# Substitutions in a minibinder against a Paenibacillus DinB-like domain-containing protein

Target sequence: MLIRPQTGEYAPHFEPYIQMVPEGEFVKFLEEQTKRLREKWAGIREEQANYRYAEGKWSVKEVIGHMADTERVMQYRMLRIARGDTTPLPGFDEELFARHAGFDRQSMEEIVKGFEIVRESTLALVRQLDDDAWARKGNVADYPATARAIAYNIAGHAEHHMRILNDRYIQA

Starting binder sequence: SKFLDKSLLKGASEKEQILFYSLDFFLEEVNDIKVYYGDKVKSEKAIEEFNFYLNDFIKMARKYLGI

In silico complex, binder last:
């Protein structure tokens, strides 16, 4: 059974993201995140899609692209840990990824579809893992992490960026 | 982070580390409010956002301080 990770199952700096995941049905929350993202952002105009609220900040496309990139990395970590692989796993440089991704050259539809495809792959893995798999502990950038902590971090990281999109990139 | 001295984490317990990073997260959000709102940082909307993030921090602090 997928239960909320406890202190010690993830690096302390992930605590704010873990806390963004509500109590309740985890798979339903992930599905609802995807629906909220498409409903709000897939149909916005290109001017809004390329909007940056301050110098040095990402565009809407880059934020959503980053959400997808991060989920790909975290899904890979979740898979290896859930399968019992204790090999130390590296961190990644999100600014470097965004700089070389070319998200601004994609349409909003392509960006949102890319996130949906990644999320469907995450959901397929999440639905298959059992209690033993969820509890397995691995090593991410020299911090312990359980497979379920990674799953919660996927959800919380996405929710954090969806809050930023709503707060900084919407005029209503 | 630019706001908190990470050397304060030397020898810190896991709960102290969680509190430190929760505070850092809150301060980053406060800075973003200032960047976004500029001279309207005292507007009703900006103050509402500030209190939203402050409440998140207080909830986490209470959890780990046991208050």
């Amino acid at each position: 059974m997928l239960i909320r990770p406890q202190t010690g199952e993830y690096a302390p700096h992930f605590e704010p993201y873990i806390q963004m995941v509500p109590e309740g049905e985890f798979v339903k929350f992930l599905e609802e995140q995807t629906k909220r993202l498409r409903e709000k952002w897939a149909g916005i105009r290109e001017e809004q899609a390329n909007y940056r609220y301050a110098e040095g900040k990402w565009s809407v496309k880059e934020v959503i692209g980053h959400m997808a990139d991060t989920e790909r990395v975290m899904q890979y970590r979740m898979l290896r840990i859930a399968r019992g692989d204790t090999t130390p796993l590296p961190g990644f440089d999100e600014e470097l990824f965004a700089r070389h991704a070319g998200f601004d050259r994609q349409s909003m539809e392509e960006i949102v579809k890319g996130f949906e495809i990644v999320r469907e792959s995450t959901l397929a893995l999440v639905r298959q893992l059992d209690d033993d798999a969820w509890a397995r502990k691995g090593n991410v950038a020299d911090y312990p992490a359980t497979a379920r902590a990674i799953a919660y971090n996927i959800a919380g990281h996405a929710e954090h960026h969806m809050r930023i999109l709503n707060d900084r990139y919407i005029q209503a | 982070s630019k706001f908190l001295d990470k050397s304060l984490l030397k020898g810190a317990s896991e709960k102290e580390q969680i509190l430190f990073y929760s505070l850092d997260f809150f301060l980053e959000e406060v800075n973003d409010i200032k960047v976004y709102y500029g001279d309207k940082v005292k507007s009703e909307k900006a103050i509402e956002e500030f209190n939203f993030y402050l409440n998140d921090f207080i909830k986490m602090a209470r959890k780990y301080l046991g208050i």

Every gain, loss and unchanged result below is a computational estimate, and the structures are likewise modelled rather than measured.

## 1. K63G

What happens when binder K63 loses its side chain?

Prediction: K63G ranks about level with the starting design, our first reference. The lysine, in helix 2, only grazes target E15 and Q19, and glycine makes no lasting contact, so there seems little to lose. K63 stays.

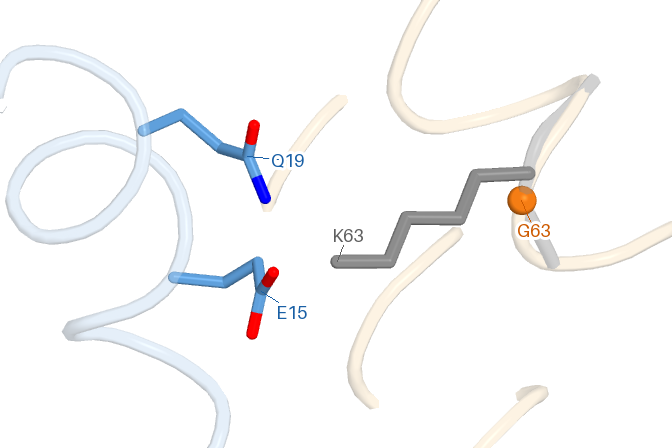
K63G near target E15 and Q19, with the old side chain gray, the new one orange and target residues blue. Here and below, any dashes link polar atoms that lie close in one sampled model; the text goes by what most predictions agree on, which may be fewer bonds.

## 2. Q17R/F25I

How does helix 1 respond to an arginine and an isoleucine together?

Prediction: Q17R/F25I ranks far worse and is dropped. In the reference, binder Q17 rests on target P12, while F25 lies against target P16, Y17, M20 and H160. The candidate cannot be placed reliably, so its contacts are unknown. Losing the broad aromatic ring is a plausible cause, but the arginine may also contribute.

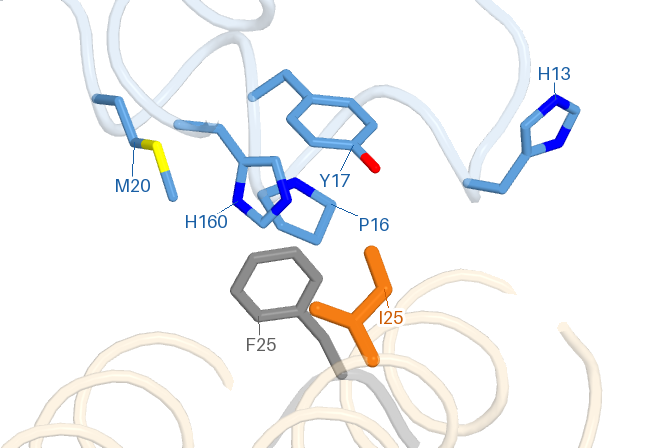
F25I with target H13, P16, Y17, M20 and H160.

## 3. E49D

Does shortening an acidic side chain by one carbon matter?

Prediction: With E49D, predicted affinity is higher, and this candidate becomes the reference. Both acids form a salt bridge from helix 2 to target R168, but the glutamate also sits near the negative charge of target D167. Aspartate may ease that repulsion, though it too approaches D167 in a later model. Binder Y53 also gains a hydrogen bond to target R168.

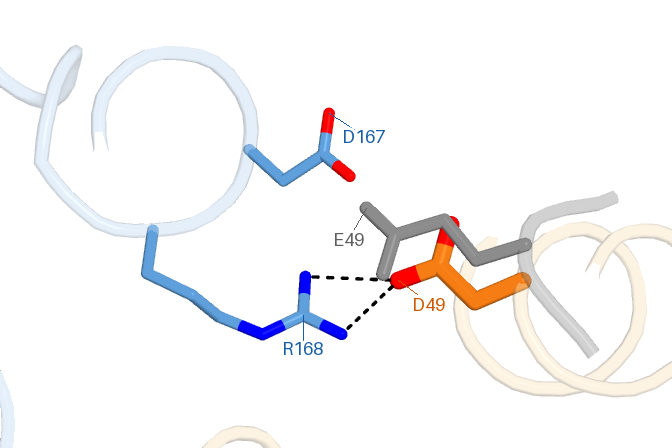
E49D beside target D167 and R168.

## 4. Y36A/Y64Q

What follows from replacing one tyrosine in each helix?

Prediction: Y36A/Y64Q ranks better, and both substitutions carry forward. Alanine in helix 1 still touches target Y53 and R168, whereas Q64 gives up the tyrosine's packing against target T7 and E15 and its hydrogen bond to E15.

Nearby, binder E29 gains a salt bridge to target R168, and binder Y37 meets that arginine and hydrogen-bonds to the backbone of target D167. Binder D32 loses its contacts with target Y53 and R168. The smaller residue at 36 may let its neighbors settle more favorably, but neither substitution is tested alone.

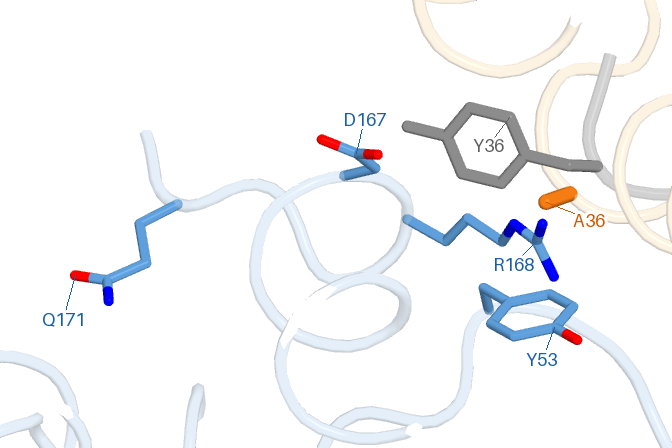
Y36A with target Y53, D167, R168 and Q171.

## 5. M60I

How does a branched side chain compare with methionine in helix 2?

Prediction: M60I gives higher computed affinity and becomes the reference. Methionine touches only target Q19 in the preceding design, while isoleucine covers E15, P16 and Q19. Its stiffer shape probably suits this stretch of target helix, outweighing a lost backbone hydrogen bond between binder D56 and target Q19.

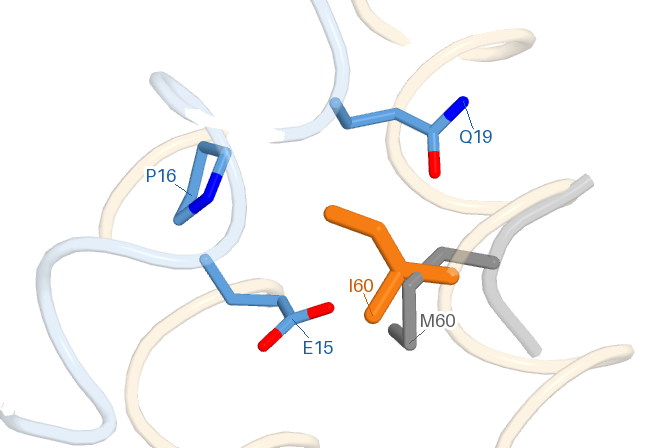
M60I with target E15, P16 and Q19.

## 6. F52W

What does a larger ring do at binder position 52?

Prediction: F52W leaves the ranking essentially unchanged, so F52 remains. Either ring reaches from helix 2 to target M20 and R163, and the extra area finds no new partner.

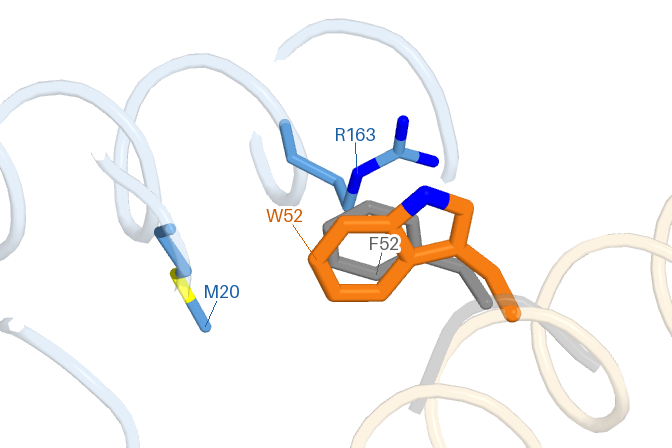
F52W beside target M20 and R163.

## 7. K59L

Suppose binder K59, in helix 2, becomes hydrophobic: what changes?

Prediction: K59L ranks much like the reference and is not kept. Lysine and leucine both merely brush target Q19, suggesting a position too peripheral to matter much.

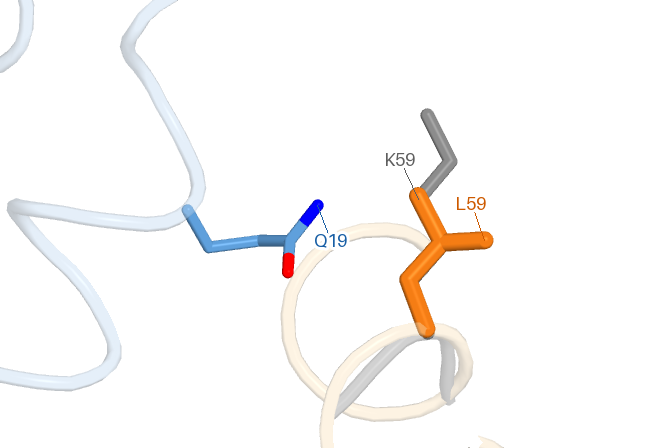
K59L near target Q19.

## 8. E29Q

How much does the charge on binder E29 count?

Prediction: Expected affinity holds steady with E29Q, and E29 stays. From helix 1, glutamate touches target H160 and pairs with R168. Glutamine offers a hydrogen bond to R168 instead, while binder Y37, Y53 and D56 each lose some packing. A neutral polar partner appears sufficient here.

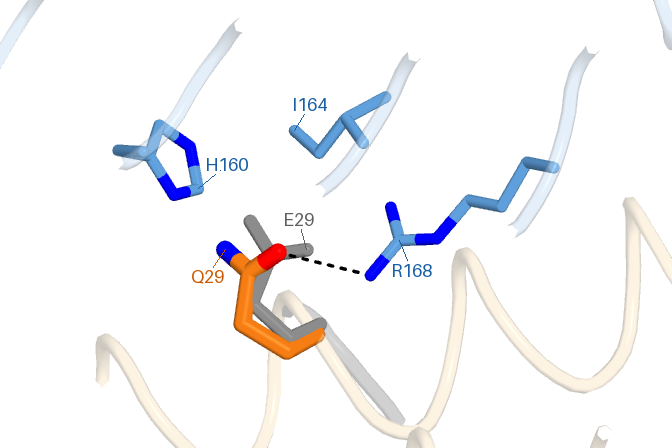
E29Q with target H160, I164 and R168.

## 9. F52Q

What if position 52 trades its ring for an amide?

Prediction: F52Q roughly ties with the reference, which stands. Glutamine loses target M20 but still lies against R163, and it hydrogen-bonds to R163 and D167. Binder D56 leaves target Q19 for a salt bridge with R163. The polar gains may offset the lost packing.

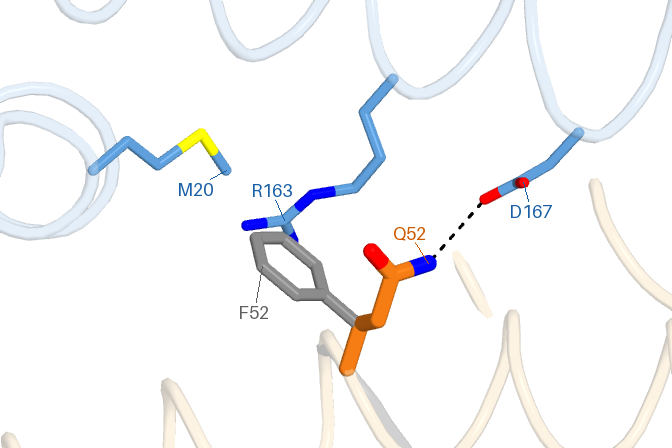
F52Q with target M20, R163 and D167.

## 10. Y53T/K63H

Where do a threonine and a histidine in helix 2 leave the design?

Prediction: Modelled affinity is far lower for Y53T/K63H, so neither is retained. Binder Y53 spans target M20, H160 and R163 and hydrogen-bonds to H160, whereas threonine scarcely reaches R163. Histidine loses the salt bridge that K63 now makes with target E15. Binder E29, F52 and D56 also shed packing, although D56 gains a salt bridge to target R163.

The neutral K63G result points toward the tyrosine as the larger loss. However, K63 had no salt bridge in that earlier reference, so the attribution is uncertain.

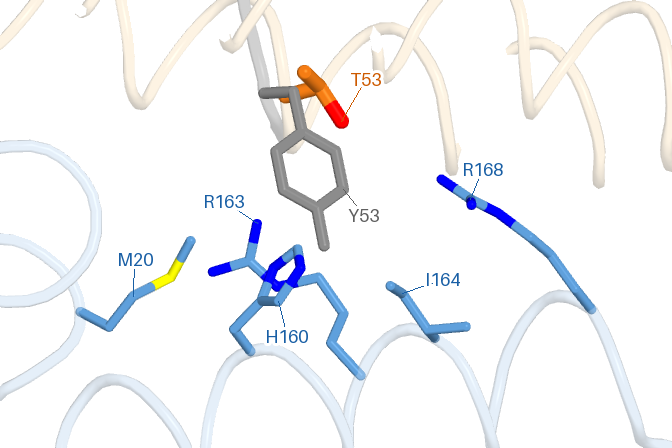
Y53T with target M20, H160, R163, I164 and R168.

## 11. D32I

Which suits position 32 in helix 1, an acid or a hydrocarbon?

Prediction: D32I ranks worse, and aspartate stays. Isoleucine touches target Y53 and R168 but cannot replace the salt bridge to target K57, and binder E29 loses contact with target H160. The charge pair seems worth more than the added packing.

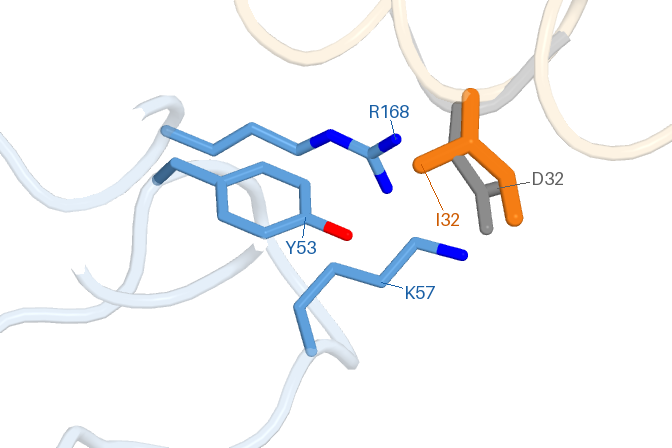
D32I with target Y53, K57 and R168.

## 12. Q17L

How does leucine fare at binder position 17?

Prediction: Q17L makes no appreciable difference to the ranking and is set aside. Both side chains rest on target P12, a contact that apparently does not need the amide.

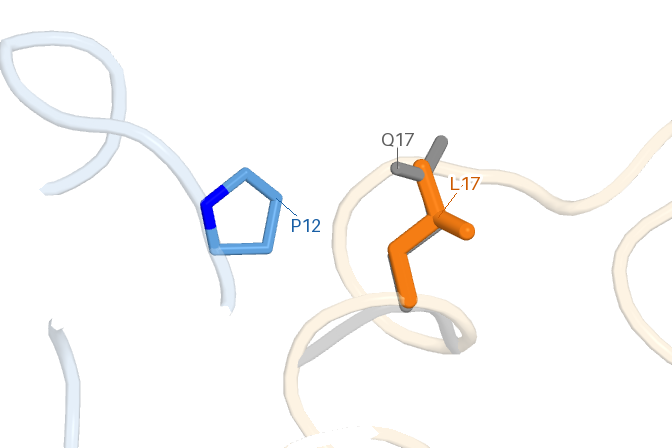
Q17L beside target P12.

## 13. K45Q

What comes of neutralizing binder K45, close to a target acid?

Prediction: Computed affinity is about the same for K45Q, so the reference holds. The helix 2 lysine lies against target D167 without forming a salt bridge. Glutamine hydrogen-bonds to that residue's backbone, seemingly an even exchange.

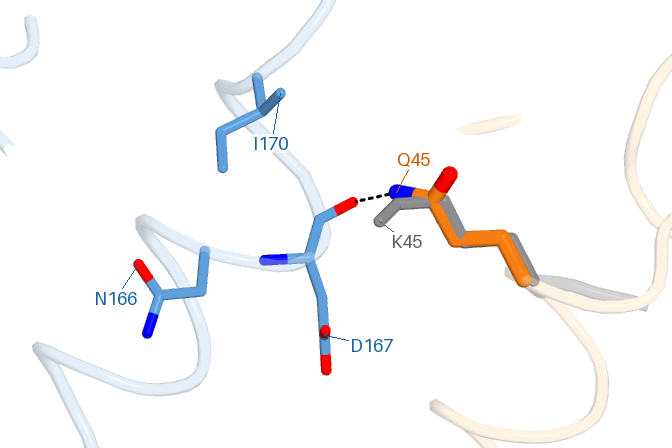
K45Q with target N166, D167 and I170.

## 14. K45N

And what about a shorter amide in the same place?

Prediction: K45N also ranks alongside the reference, and K45 remains. Asparagine makes no persistent target contact, which suggests that neither the lysine's packing nor the glutamine's hydrogen bond contributes much.

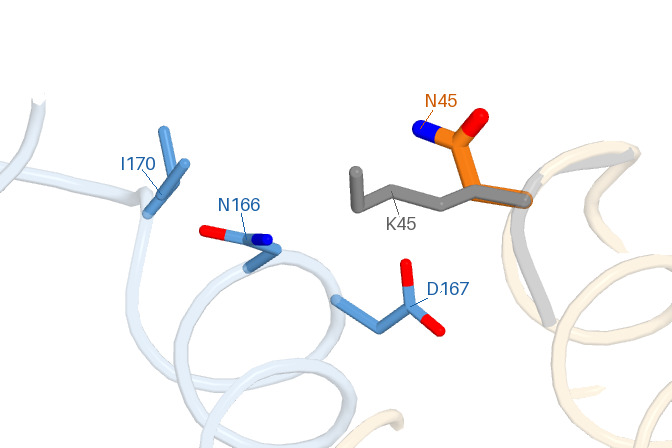
K45N with target N166, D167 and I170.

## 15. F52Y

Does adding a hydroxyl to binder F52 shift the result?

Prediction: The ranking is about unchanged with F52Y, which is not adopted. Tyrosine meets the same target residues, M20 and R163. With tryptophan and glutamine also neutral, this position looks tolerant.

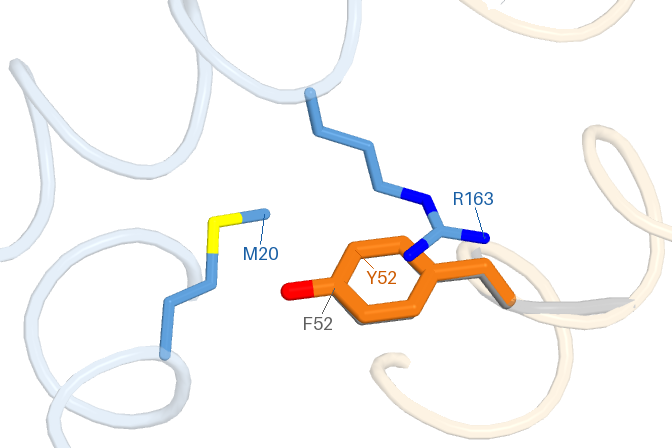
F52Y beside target M20 and R163.

## 16. D56L

What happens when leucine replaces binder D56 in helix 2?

Prediction: D56L ranks better and becomes the reference. Aspartate touches only target Q19, while leucine reaches P16, Q19 and M20. Proline and methionine offer a largely nonpolar surface, which leucine can probably cover without the cost of stripping water from a charge.

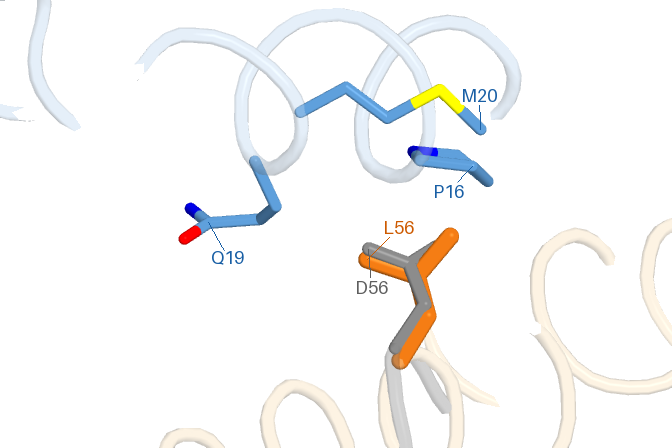
D56L with target P16, Q19 and M20.

## What this target wants

The best design carries Y36A/E49D/D56L/M60I/Y64Q. It ranks far better than the start, and its interface is predicted with confidence.

Final binder sequence: SKFLDKSLLKGASEKEQILFYSLDFFLEEVNDIKVAYGDKVKSEKAIEDFNFYLNLFIKIARKQLGI

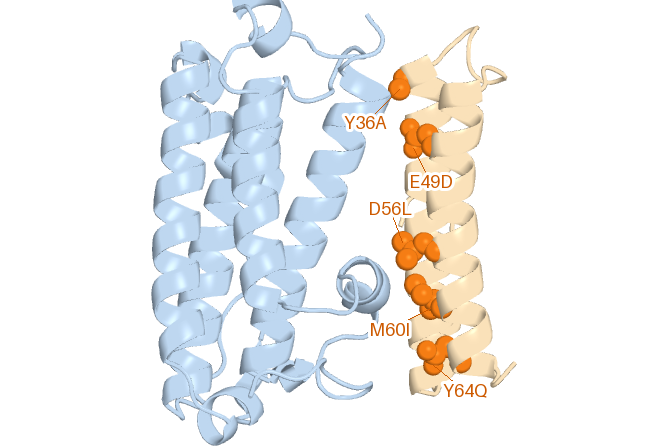
The final complex, with the target pale blue, the binder pale orange and side chains that differ from the start as orange spheres.

The predictions favor hydrophobic coverage around target P16, Q19 and M20, with leucine at binder position 56 and isoleucine at 60. They also favor keeping the aromatic binder residues F25 and Y53 against target M20 and H160, although each was replaced only as part of a pair.

Near target K57 and R168, the predictions prefer short acids, binder D32 and D49 respectively. Binder A36 and Q64 together rank better than two tyrosines. Positions 17, 29, 45, 52, 59 and 63 tolerate the single substitutions tried, with no clear gain.

The changes to avoid, on these predictions, are shrinking the aromatics at 25 and 53 and trading the D32 salt bridge for packing. Replacing aspartate with a hydrocarbon helps at 56, beside nonpolar surface, and hurts at 32, opposite a lysine.